Designing a minibinder against a Paenibacillus cell wall-associated NlpC family hydrolase

Target sequence: MNQVLGTPYLWGGTTKAGFDCSGFILYVLKKFNVDDLPRTSQSQAKVGTPVAKENLRSGDLVFFNTFGNGISHAGIYLGDDQFAHSSSSKGVSISKLSERYYKDRYVTARRVVDKESYLSMVN

Starting binder sequence: QKKREKFFKRFFSRYVGKSEESQKLIKRFYKLFTKLLNGKQFFTFLLYFEVKYGGRPITPENFEEKMEETFERVLKQ

The predicted pose of the binder on its target:
Amino acid sequence: MNQVLGTPYLWGGTTKAGFDCSGFILYVLKKFNVDDLPRTSQSQAKVGTPVAKENLRSGDLVFFNTFGNGISHAGIYLGDDQFAHSSSSKGVSISKLSERYYKDRYVTARRVVDKESYLSMVN
Amino acid sequence: QKKREKFFKRFFSRYVGKSEESQKLIKRFYKLFTKLLNGKQFFTFLLYFEVKYGGRPITPENFEEKMEETFERVLKQ
């Protein structure tokens, strides 16, 4: 019954009943055996290796400053200018990095799928 | 490469089940994946499917439809 896409936003949420931004990331990446990420977007933004925007690949985390005082939002890059996230207004949805709102608030990106796990999937 | 096929089967068995019919369907789509996409697109393929269609069981008929949509999406990139 409950699909991931369209799942409502829920502060503190980590399940299909509702997700906050960092909880959505935990849920999705657990399916790909990444289960050691920290709970908050601020902490997630410090894990893994930094990735320049031009070098993004699917599975990389993207981080935004939506409130003006540091990292406050996060999503998972899907490729082709798109990222998936749980937003407070729409729940789980897919948005474009080039959309003015997200383009203006983009801060950094992190690669958190380790090399061994990534290579086992692509080889 | 055997790890990738095994992961693919385990991943999609969550959605369409473990019946003989379902497993044949998953294997057919894995073969199609290897013909149409490369291994580097594997993560993109699974991630897109999980985000777009994940979270619940899918009938074999709906699974075929969702798989075809995922192929079209990834091939456009």

Every structure and binding outcome described here is a computer prediction, not a measurement.

1. Problem: How does the starting binder respond to L46I and V51A, both in helix 3? Solution: It ranks lower, so the start remains the working design. Binder L46 originally rests against target F32, while V51 meets target A84 and I94 and forms a backbone hydrogen bond with target L5. The variant cannot be placed reliably on the target. Poorer hydrophobic packing is a plausible cause, but neither replacement is tested alone.

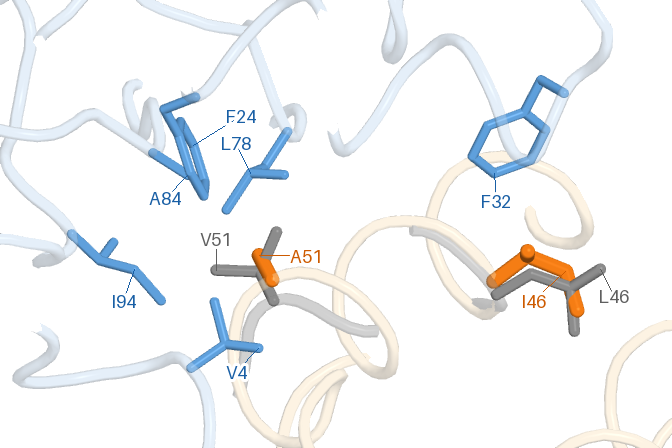
V51A and L46I near target F32, A84 and I94, with old side chains in gray, new ones in orange and target residues in blue. Here and below, any dashes link polar atoms that lie close in one sampled model; only those that persist from model to model count as bonds in the text.

2. Problem: What does the charge reversal E50K do in helix 3? Solution: It brings a predicted loss and is dropped. Binder E50 lies against target K31, so a lysine here would probably bring two positive charges together. That remains an inference, because no reliable bound arrangement emerges for the variant.

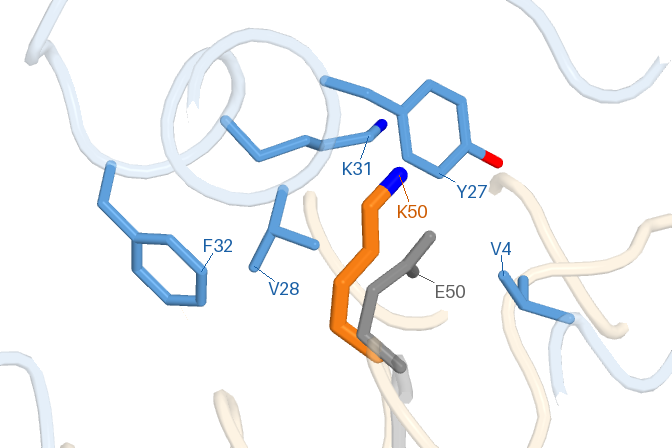
E50K beside target Y27, V28, K31 and F32.

3. Problem: What follows from R10H in helix 1 and R56Q in the loop after helix 3? Solution: The variant ranks about the same and is set aside. Binder position 10 loses a marginal contact with target N33, and position 56 keeps target Q3 but leaves M1. Elsewhere, binder E50 gains a salt bridge to target K31 while binder G55 loses a backbone hydrogen bond to target K16, changes that may offset each other.

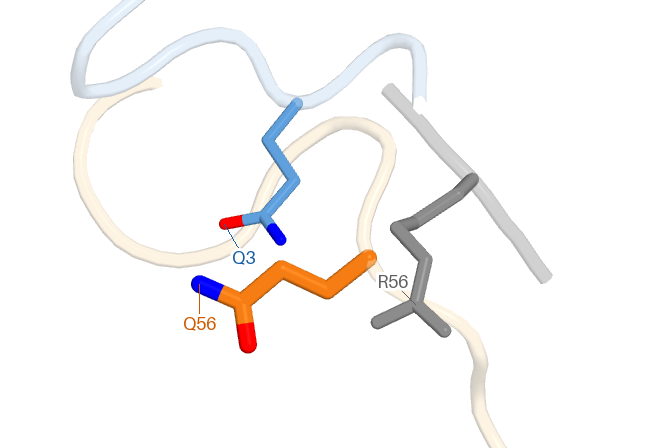
R56Q beside target Q3, with the old binder laid onto the new pose.

4. Problem: How do R4L in helix 1 and F43W in helix 3 fare together? Solution: The ranking hardly moves, and neither is kept. Binder W43 retains the phenylalanine's contacts, adds target L29 and Y118, and hydrogen bonds to the backbone of target S58. Binder L4 touches target V122 but lacks the arginine's hydrogen bond there and its contact with target M121. The site around position 43 appears to have room for a larger aromatic ring.

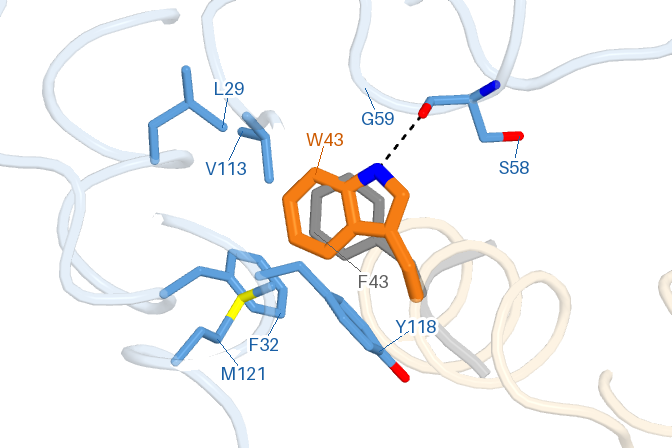
F43W among target L29, F32, S58, Y118 and M121.

5. Problem: What happens with K40D in helix 3? Solution: The variant scores level with the working design, which stays in place. Binder K40 only grazes target Y118 and V122, whereas D40 hydrogen bonds to Y118. A new polar bond must repay the cost of shedding water, which may be why this one makes no clear difference.

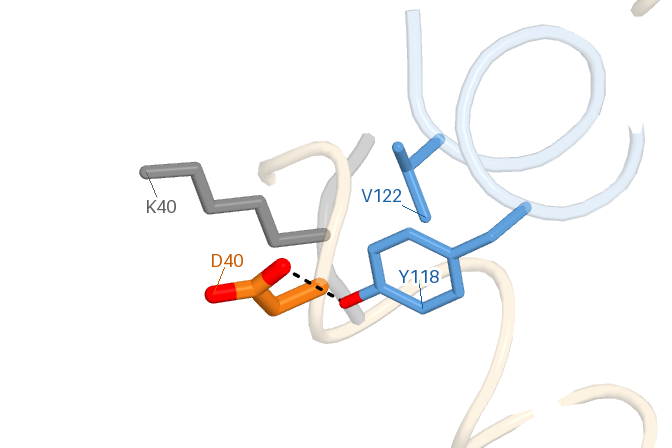
K40D next to target Y118 and V122.

6. Problem: What comes of pairing K40H in helix 3 with G54I in the following loop? Solution: The pair ranks higher and becomes the working design. Binder H40 turns a faint contact with target Y118 into a hydrogen bond. Binder I54 gives up the glycine's backbone bond to target V4 and lays a hydrophobic side chain against target F19 and Y27. The salt bridge from binder E50 to target K31 also appears. Since D40 makes a bond to Y118 without benefit, I54 is an attractive explanation, but it is not isolated.

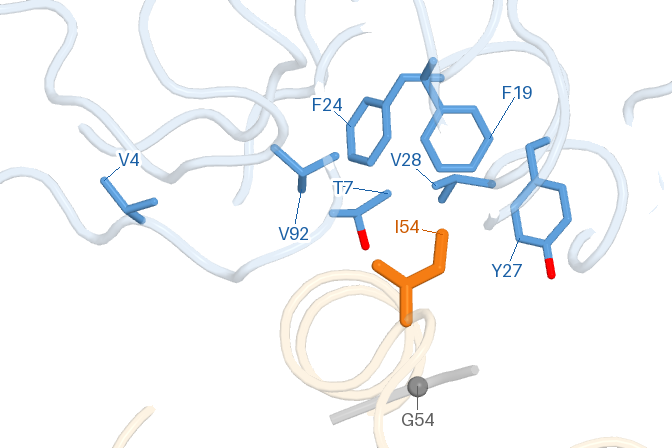
G54I with target V4, F19, F24 and Y27.

7. Problem: Does Y48R in helix 3 change the ranking? Solution: Yes, the modelled interaction gets stronger, and R48 is carried forward. Binder Y48 leans on target L78 and I94. Arginine keeps the L78 contact and hydrogen bonds to target Q82 and the backbone of target L78 and G79, while binder R73 regains a salt bridge to target D80. This patch seems to suit a long side chain with a nonpolar stem and hydrogen bond donors at its tip.

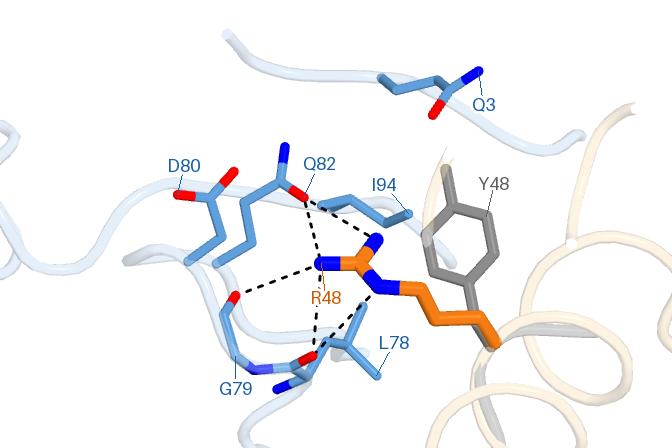
Y48R near target L78, G79, Q82 and I94.

8. Problem: What is the effect of R14E in helix 1 with E50D in helix 3? Solution: The result is essentially a tie, and both are left behind. Binder position 14 no longer holds a positive charge near target K31, but it also stops making steady contact. Binder D50 loses touch with target V28 yet preserves the salt bridge to K31, suggesting that a shorter acid can serve here.

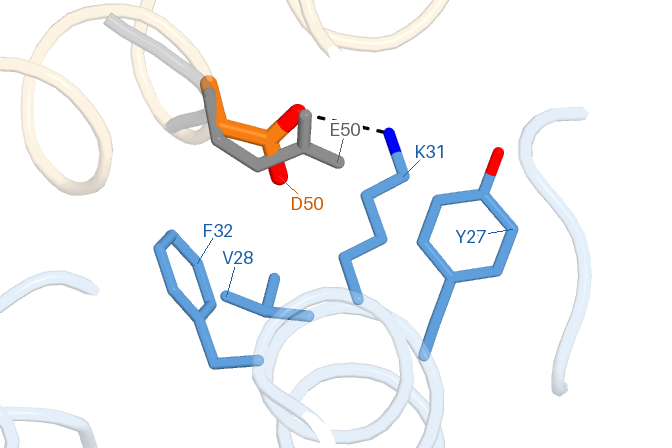
E50D alongside target V28 and K31.

9. Problem: How does V51L, one carbon larger, fare in helix 3? Solution: It scores far below the working design and is rejected. Binder V51 sits among target F24, A84 and I94. Leucine reaches target V28 and L78 but leaves I94, and the salt bridge between binder R73 and target D80 disappears. The longer side chain may fit poorly enough to shift the binder.

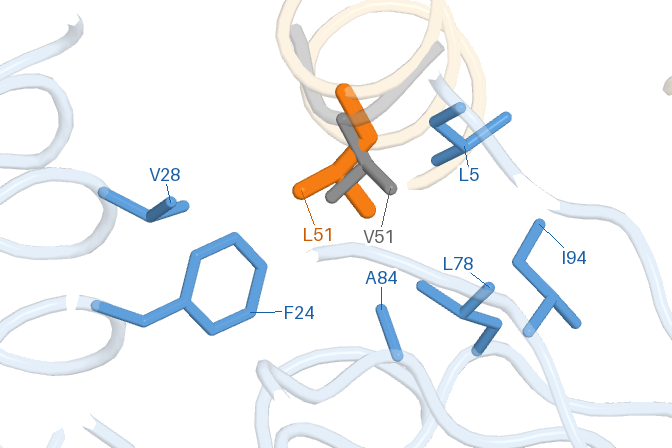
V51L among target F24, V28, L78, A84 and I94.

10. Problem: What do Q1M at the N terminus, R14G in helix 1 and R73E in helix 4 do together? Solution: They leave the ranking about where it is and are not adopted. None of the new residues holds a steady contact, so the binder loses links from position 1 to target N123, from 14 to K31, and from 73 to D80 and Q82. These look dispensable here, although a new hydrogen bond from binder Q77 to the backbone of target L78 may compensate.

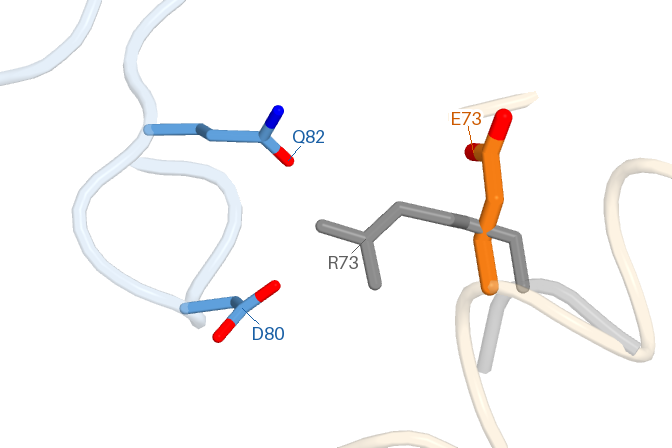
R73E with target D80 and Q82.

11. Problem: What does G39S do in helix 3? Solution: It yields a predicted gain and joins the working design. Binder G39 scarcely reaches target V122, whereas serine rests against it and hydrogen bonds to its backbone. Binder F42 now meets V122 too. The small side chain plausibly helps seat the target's C-terminal end, and replacing a flexible glycine may also steady the helix.

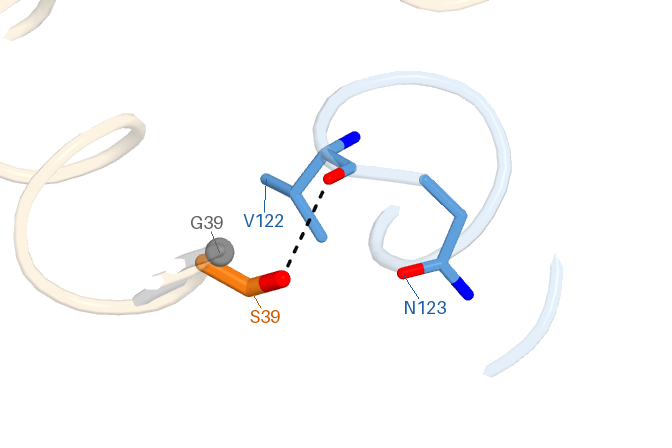
G39S beside target V122 and N123.

12. Problem: Where does a variant with F43L in helix 3 and Q77L at the C terminus stand? Solution: It ranks far worse and is discarded. Binder L43 still reaches target F32, Y118 and M121 but loses the ring's contacts with S58, G59 and V122. Binder position 77 touches target D80 before and after. An underfilled site at 43 is a likely cause, given that tryptophan is tolerated, though leucine beside an acid may also cost something.

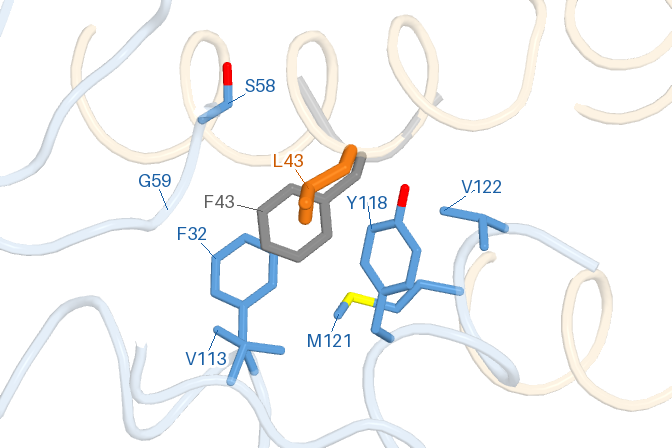
F43L amid target F32, S58, G59, Y118, M121 and V122.

13. Problem: Does T44N in helix 3 make a difference? Solution: The ranking holds about steady, so T44 stays. Binder T44 hydrogen bonds to target S58. Asparagine remains against S58 but bonds to the backbone of target L78, apparently an even trade between two small polar residues.

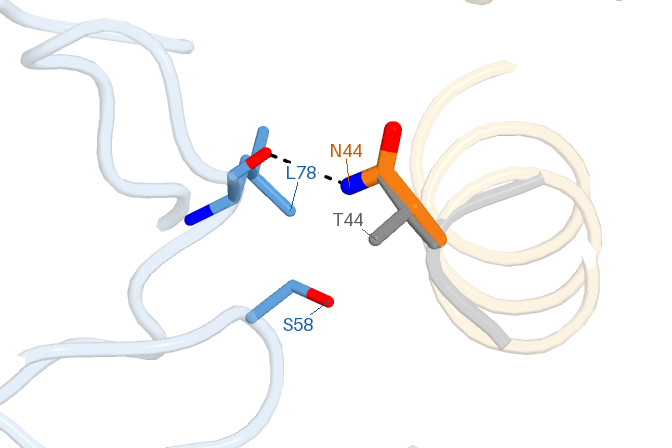
T44N next to target S58 and L78.

14. Problem: What results from F7L in helix 1 and R73N in helix 4? Solution: The predicted loss is large, and neither is retained. Binder L7 keeps target M121 but no longer reaches F32, and binder N73 lacks the arginine's bonds to target D80 and Q82. Because variant 10 gives up those bonds at little apparent cost, suspicion falls on the missing ring at position 7, though the pairing cannot prove it.

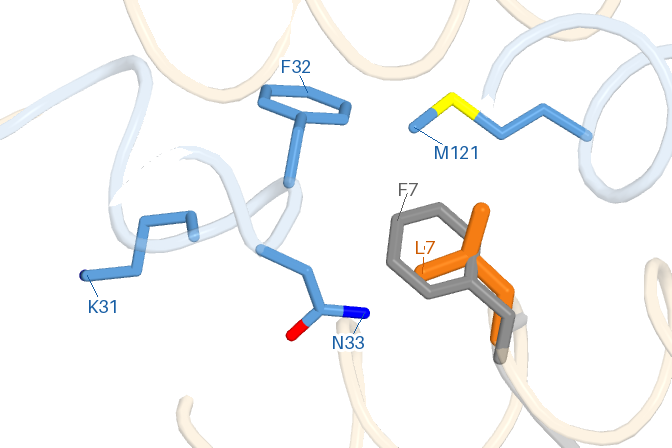
F7L near target F32 and M121.

15. Problem: How do E50I and K52F in helix 3 combine with I54L in the next loop? Solution: The modelled interaction gets much weaker, and the working design stands. Binder I50 touches target V28, K31 and F32 but cannot form the glutamate's salt bridge. Binder F52 settles against target L5 and I94, and L54 adds target K16 and F24, while binder F7 loses target F32. The extra nonpolar contact seemingly fails to cover these losses, but the three effects cannot be separated.

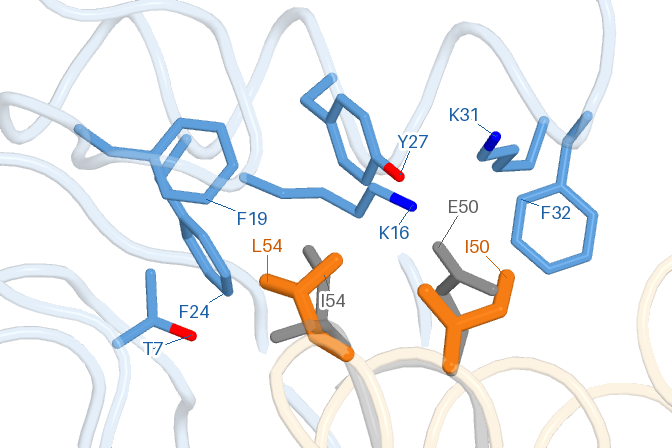
I54L and E50I with target F19, F24, Y27, K31 and F32.

16. Problem: What happens with R4N in helix 1 and R56N in the loop after helix 3? Solution: The variant ranks lower and is not kept. Binder N4 still contacts target M121, V122 and N123, and position 56 only brushes target L5 either way. Binder S39 loses its hydrogen bond to target V122, but these modest changes do not clearly explain the result.

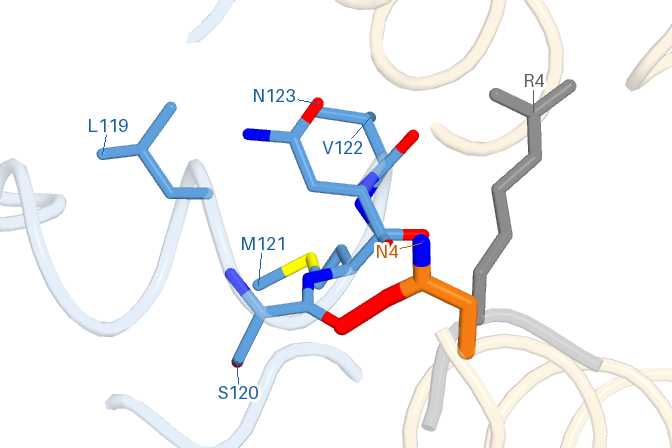
R4N beside target M121, V122 and N123.

17. Problem: How does E50M fare on its own in helix 3? Solution: It ranks far lower, so E50 stays. Methionine keeps contact with target K31 and F32 and adds V28, but the salt bridge to K31 is gone, and binder S39 parts from target V122. Taken with the lysine, aspartate and isoleucine variants, this suggests that negative charge matters more here than hydrophobic surface.

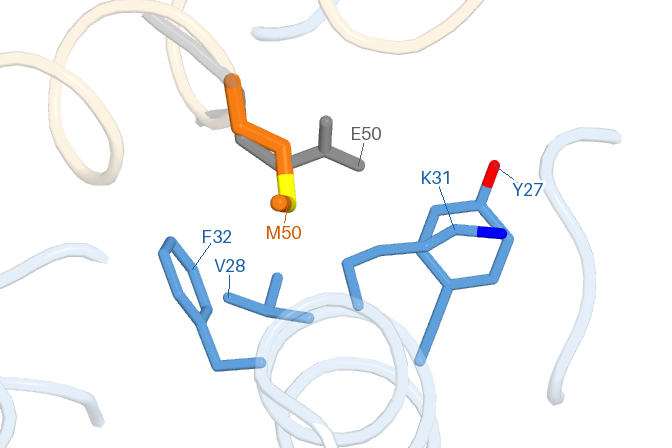
E50M near target V28, K31 and F32.

18. Problem: What is the outcome of Q1M at the N terminus, K3N in helix 1 and F63L in helix 4? Solution: The variant scores above the working design, and all three are adopted. A backbone hydrogen bond with target N123 passes from binder position 1 to N3, which still touches target S120. Binder H40 gains packing against target Y118, while binder R4 and S39 lose hydrogen bonds to target V122. Binder position 63 has no steady target contact before or after. The contacts do not single out a cause.

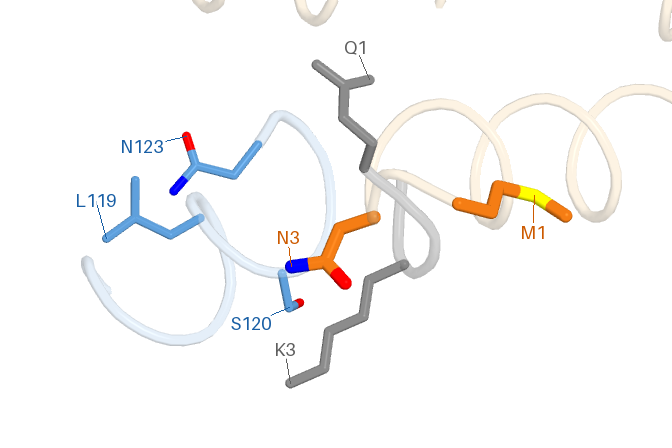
K3N and Q1M with target L119, S120 and N123.

The best design overall is variant 18, which carries Q1M, K3N, G39S, K40H, Y48R, G54I and F63L. It ranks far higher than the start, and its interface is predicted with confidence.

Final binder sequence: MKNREKFFKRFFSRYVGKSEESQKLIKRFYKLFTKLLNSHQFFTFLLRFEVKYIGRPITPENLEEKMEETFERVLKQ

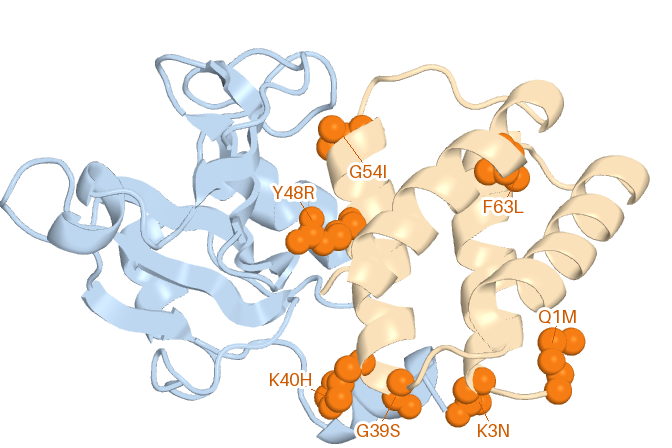
The whole final complex, with the target in pale blue, the binder in pale orange and side chains that differ from the start as orange spheres.

The predictions favor a binder whose helix 3 supplies a closely fitted hydrophobic core. Binder F43 spans target F32, S58, G59, Y118 and M121, L47 meets target F32, I76 and L78, and V51 fits among target F24, A84 and I94. Binder F7, F11 and L46 also gather around target F32. Aromatic rings appear preferable at 7 and 43, as does valine at 51.

Around that core, they favor an acid at binder position 50 facing target K31, arginine at 48 to bond with target L78, G79 and Q82, and serine at 39 against target V122. Binder H40 at target Y118 and binder I54 against target F19 and Y27 are favored as a pair. Binder positions 10, 14 and 44 seem more forgiving.

The predictions argue against removing or reversing the charge at 50, enlarging 51 to leucine and, on the evidence of combined replacements, shrinking 51 to alanine or exchanging either ring at 7 or 43 for leucine. Touching more of this target does not by itself bring a predicted gain, and shape and charge appear to count for more.